# Designing a minibinder against a CSD domain-containing protein

The target is a CSD domain-containing protein from Bacteroidota.

Target sequence: MKNGIVKFFNGARGYGFIKEDGVEKDHFVHVSGLIDRIDQDDKVEFELEEGPKGMSAINVKKID

Starting binder: SGEEALIRAFLENARDVVFFVLNDSDHVDSKKAEVDYENRILTVTVVSKGNTYTITVPDSMEVKTIAEKAMAVVDKIEAAQ

All structures and outcomes here are computed, not measured: each effect is judged at the interface of a predicted complex.

## The aromatic face and its edge

What happens when the binder takes V21→S and M71→Y? The pair is predicted to be damaging, so the starting design remains the parent, the best design so far on which each round builds. In helix 1, V21 rests against target F17, which the smaller, polar serine only grazes. In helix 2, tyrosine keeps methionine's contacts with target R13 and Y15. Binder D24 also loses its salt bridge to target K53, so weaker nonpolar packing is only one possible cause.

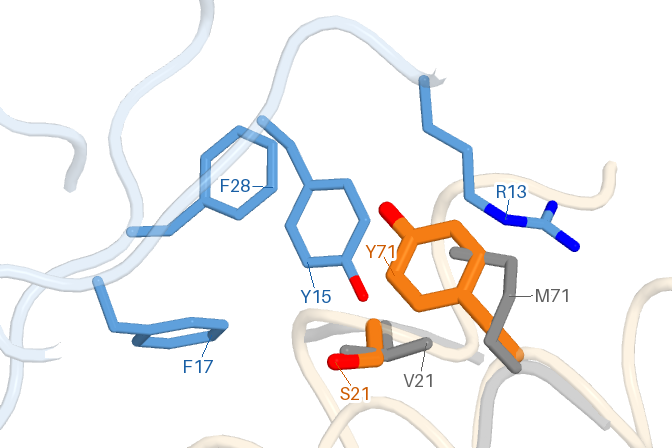
V21→S and M71→Y near target R13, Y15, F17 and F28, with old side chains in gray, new ones in orange and target residues in blue. These views use one predicted model apiece and draw its polar contacts as dashes; some don't hold up in repeat predictions, and the text doesn't count them.

How do V63→I and K64→E fare in helix 2? They score below the parent. Isoleucine keeps valine's contacts with target K7, F8 and D26 but loses F17, while glutamate lies against target F8 as lysine does. The missing aromatic contact or the reversed charge could be responsible.

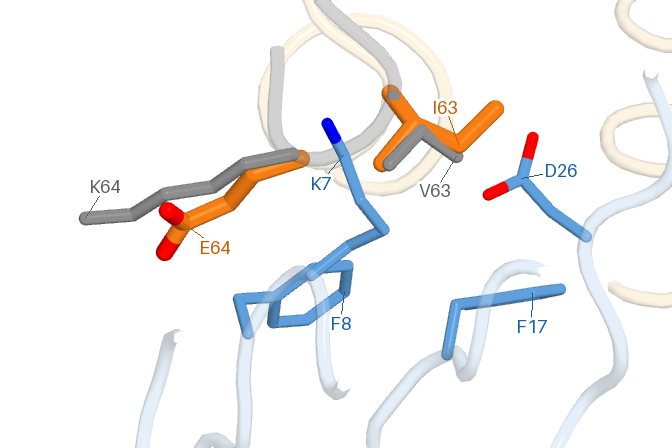
V63→I and K64→E beside target K7, F8, F17 and D26.

What follows from F10→D with K64→L? The result is a large predicted loss. In helix 1, F10 only brushes target E24, and aspartate puts a negative charge next to that acid, which probably repels it. Leucine still meets target F8, but binder A67 loses target F17, so the cost may be shared.

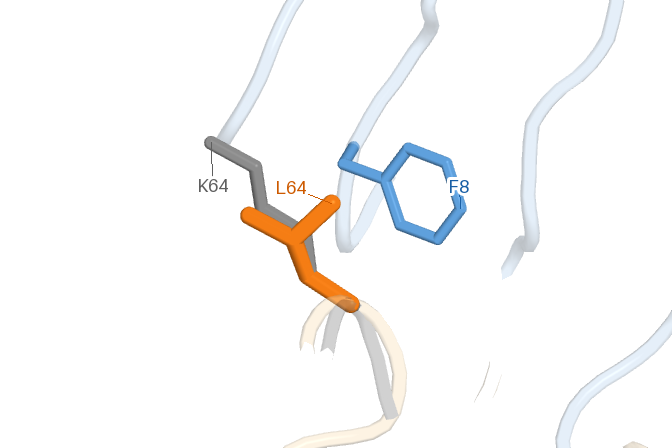
K64→L beside target F8.

## The polar patch around target D26

What is the effect of N13→E and D75→Y? They are predicted to be severely damaging. In the parent, N13 of helix 1 nestles against target E24, K25 and D26, hydrogen bonding to both the backbone and side chain of D26. In helix 2, D75 forms a salt bridge with target R13. The variant cannot be placed reliably on the target, so its contacts are unknown.

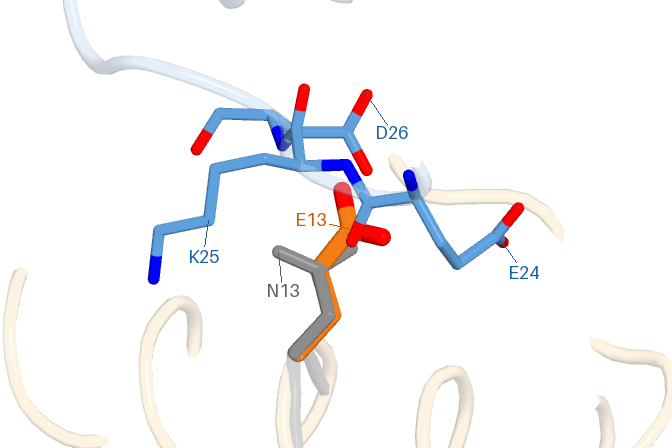
N13→E, overlaid on the parent's pose, with target E24, K25 and D26.

And if N13→Q is paired with M71→I? This variant scores far below the parent. Again the prediction gives no dependable binding arrangement. Glutamine keeps asparagine's amide but is one carbon longer, which may spoil the hydrogen bonds to target D26. Replacing M71, which lies against target R13 and Y15, could also contribute.

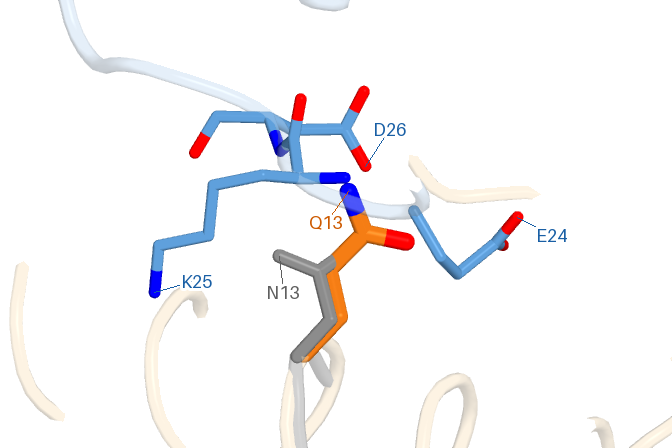
N13→Q, overlaid on the parent's pose, with target E24, K25 and D26.

## Helix 2 against target F8 and Y15

Where do N23→H and A67→G leave the design? They bring a large predicted loss. In helix 1, histidine preserves asparagine's contact with target K53 and the hydrogen bond to its backbone. In helix 2, alanine's methyl group sits against target F8 and F17, whereas glycine merely skims Y15. Glycine is the likelier cause, since it removes that packing and tends to destabilize helices.

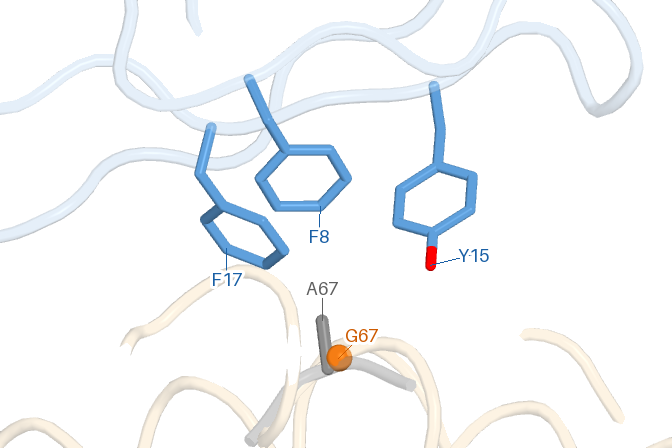
A67→G among target F8, Y15 and F17.

What comes of K64→V with D75→R? The combination is predicted to be strongly damaging. Valine retains lysine's contact with target F8. At binder position 75, however, the salt bridge to target R13 gives way to two positive charges close together, making repulsion a plausible explanation.

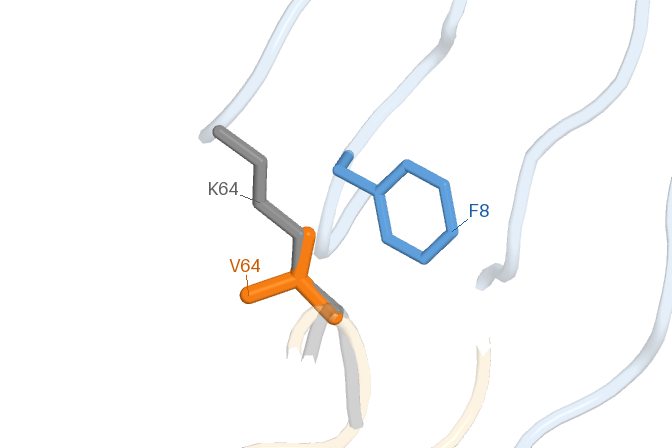
K64→V beside target F8.

How does the interface respond to N23→D and A67→W? The variant scores below the parent. Tryptophan keeps target F8, reaches R13 and hydrogen bonds to Y15, but gives up F17. Aspartate loses the hydrogen bond to the backbone of target K53, and binder D75 loses its salt bridge to target R13. The new contacts apparently fail to repay these losses.

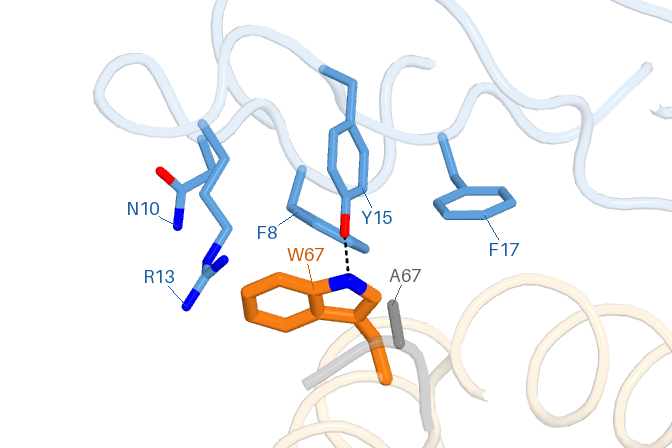
A67→W among target F8, N10, R13, Y15 and F17.

## Helix 1 against target E24

What do F10→R and K49→G do together? They give a large predicted gain, and both are carried forward in a new parent. Where phenylalanine hardly reaches target E24, arginine lies along it and forms a salt bridge, and binder L6 now touches E24 too. Position 49, in a binder loop, has no steady target contact before or after. The charge pairing probably explains the gain, although neither substitution is tested alone.

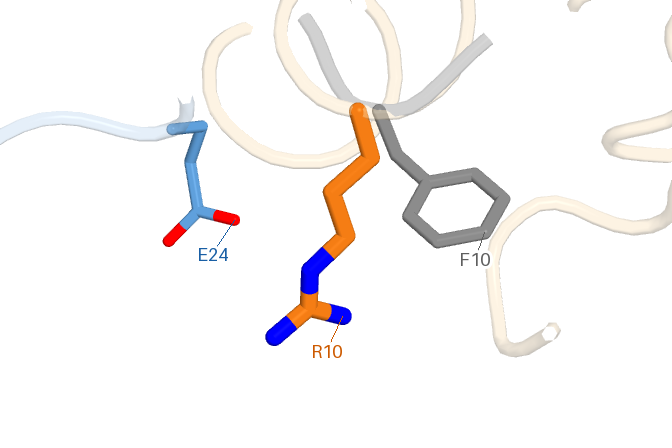
F10→R beside target E24.

How do L6→H and R10→Y compare with this parent? They score below it. Histidine keeps leucine's contact with target E24 and adds a hydrogen bond, but tyrosine makes no lasting contact with the target. A hydrogen bond from binder position 6 seems a poor exchange for the salt bridge and packing of R10.

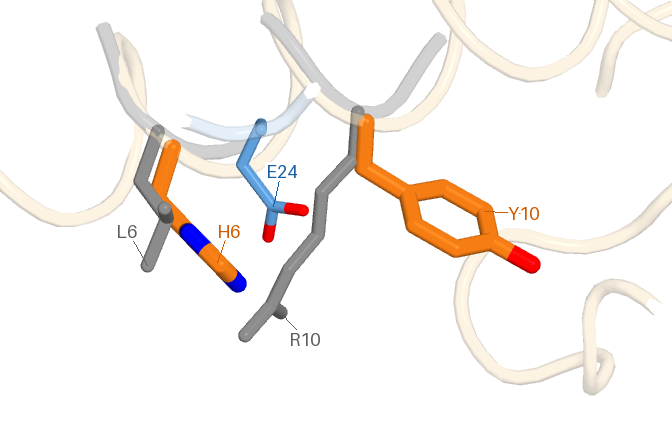
L6→H and R10→Y around target E24.

What about R10→E together with N13→D? This is a large predicted loss. Glutamate replaces the salt bridge to target E24 with a like charge. Aspartate still hydrogen bonds to the backbone of target D26, but loses the bond to its side chain and brings a negative charge close to it. As with F10→D, the target's acidic patch appears to repel acids on the binder.

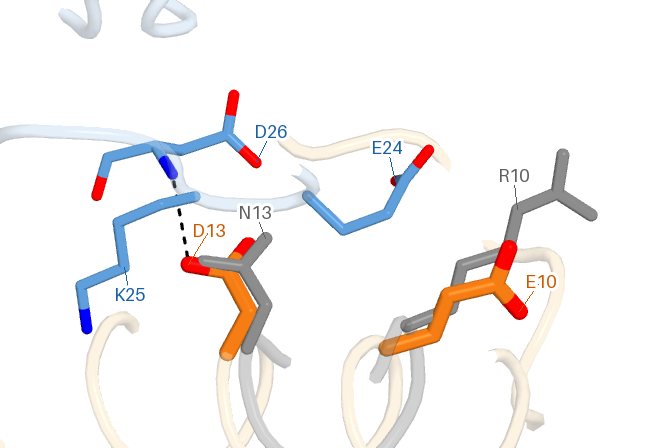
R10→E and N13→D facing target E24, K25 and D26.

## The rim near target K53

What changes with D24→M and T65→E? The pair is predicted to be advantageous, and both substitutions join the parent. In helix 1, D24 forms a salt bridge with target K53, while methionine makes only glancing contact with target F28 and K53. Position 65 in helix 2 has no steady target contact as either residue. The contacts do not explain this gain.

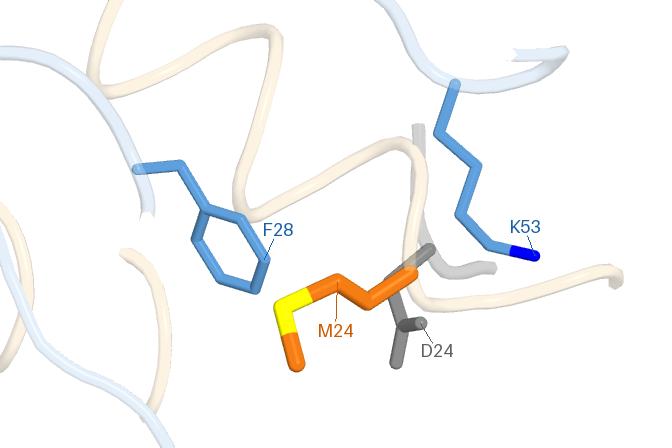
D24→M near target F28 and K53.

## Both helices around target F17

How does the binder fare with E62→D and A67→K? It scores far below the parent. At loop position 62, either acid forms a salt bridge with target K7. Lysine keeps target F8 but trades F17 for Y15, while binder V21 loses target F17 and binder M71 loses target R13 and Y15. A long, charged side chain among these rings may unsettle the packing of both helices.

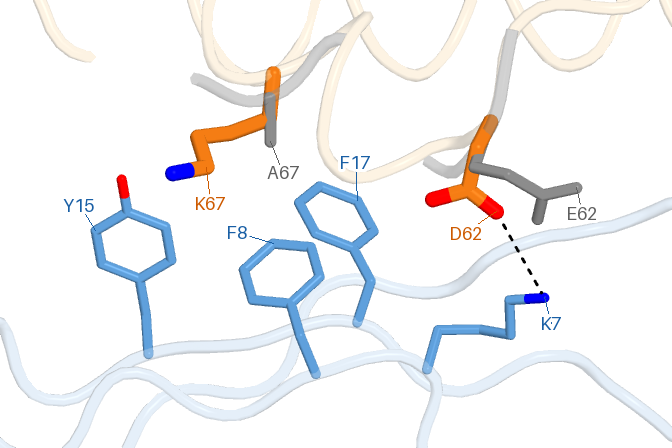
E62→D and A67→K with target K7, F8, Y15 and F17.

What results from K64→Y and A67→I? They are predicted to be heavily damaging. Tyrosine gives up lysine's contact with target F8, and isoleucine meets target Y15 and F17 instead of F8 and F17. Binder V21 and M71 lose the same contacts as in the previous round. Isoleucine may wedge the surfaces apart, though its effect cannot be separated from tyrosine's.

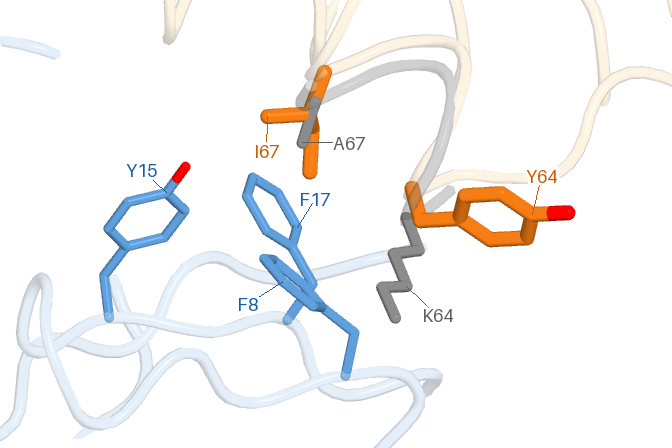
K64→Y and A67→I with target F8, Y15 and F17.

What happens in helix 1 with N13→H and V17→F? The outcome is a large predicted loss. Histidine keeps the hydrogen bond to the backbone of target D26, but not the one to its side chain or the contacts with target E24 and K25. The new phenylalanine touches target D26 as well as F17. Binder L6, A9 and R10 all stop packing against target E24, suggesting that the bulkier pair displaces this end of the helix.

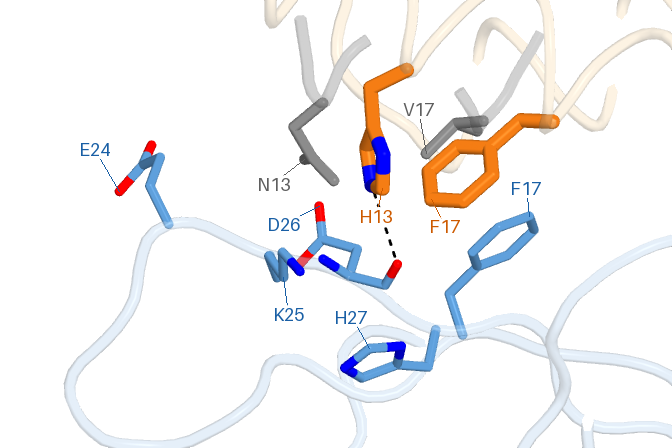
N13→H and V17→F near target F17, E24, K25, D26 and H27.

Where does V21→W with D75→Y rank? It scores below the parent. Tryptophan extends valine's contact with target F17 to Y15 and F28, but tyrosine abandons the salt bridge to target R13. Binder N23 also stops packing against target K53, and binder A67 against target F8. Any benefit from the broader aromatic contact seems to be outweighed.

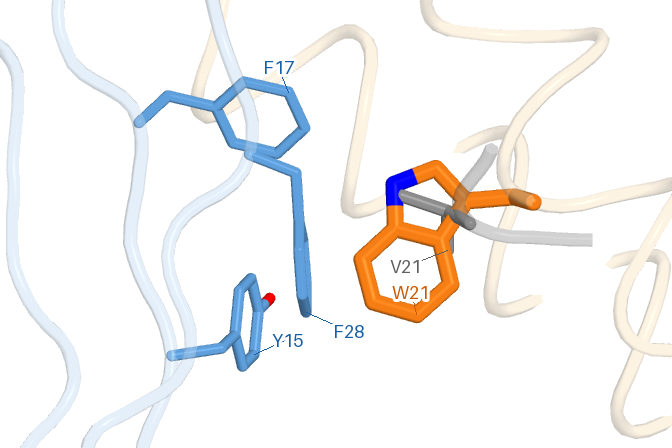
V21→W among target Y15, F17 and F28.

What is the effect of V17→I and A67→V? They are predicted to be tolerated, scoring about level with the parent, which stays unchanged. Both keep their aromatic partners, while isoleucine adds target D26 and valine adds target Y15. In exchange, binder N13 loses packing against target D26, and binder V21 against target F17. The gains and losses may simply cancel.

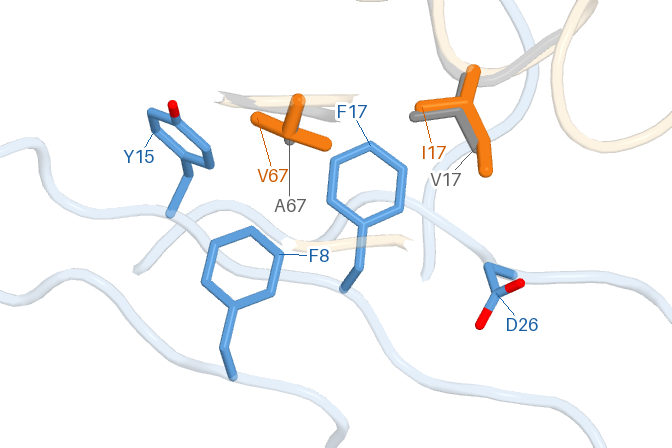
V17→I and A67→V with target F8, Y15, F17 and D26.

## The whole interface

The best design overall carries F10→R, D24→M, K49→G and T65→E. It scores far above the start, and its interface is predicted with confidence.

Final binder: SGEEALIRARLENARDVVFFVLNMSDHVDSKKAEVDYENRILTVTVVSGGNTYTITVPDSMEVKEIAEKAMAVVDKIEAAQ

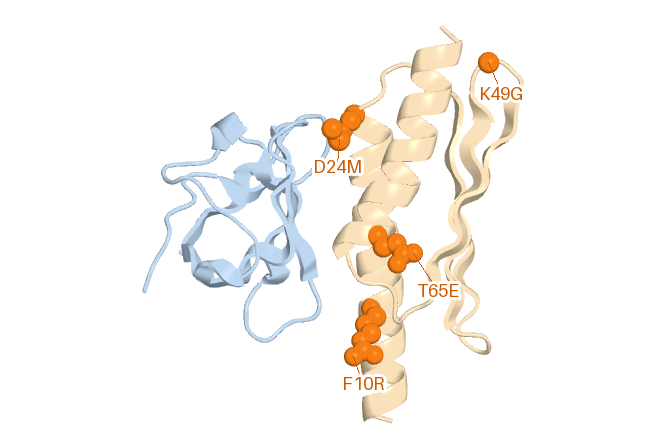
The final complex, with the target in pale blue, the binder in pale orange and the side chains that differ from the start as orange spheres.

Because substitutions come in pairs, preferences at single positions are inferences. At the center, the predictions favor nonpolar side chains: binder V17, F20, V21, V63, A67 and M71 cover the target's strand residues F8, Y15, F17 and F28. Binder position 67 suits alanine, or valine alongside I17. Variants with glycine, lysine, isoleucine or tryptophan there all lose ground, though not in order of size. Binder K64 also touches target F8, and no variant replacing it scores as well.

Around this center, the predictions favor matched polar groups. Binder N13 hydrogen bonds to target D26, and every variant replacing it scores far lower. Binder R10 pairs with target E24, supported by binder L6 and A9, while the binder's acids D16, E62 and D75 meet target K25, K7 and R13 respectively. The salt bridge from binder position 24 appears dispensable.

The favored binder thus keeps asparagine at 13, a positive charge at 10, an acid at 75 and a compact nonpolar residue at 67. It avoids acids facing target E24 or D26, a positive charge facing target R13, and bulky side chains that win new contacts at the expense of their neighbors'.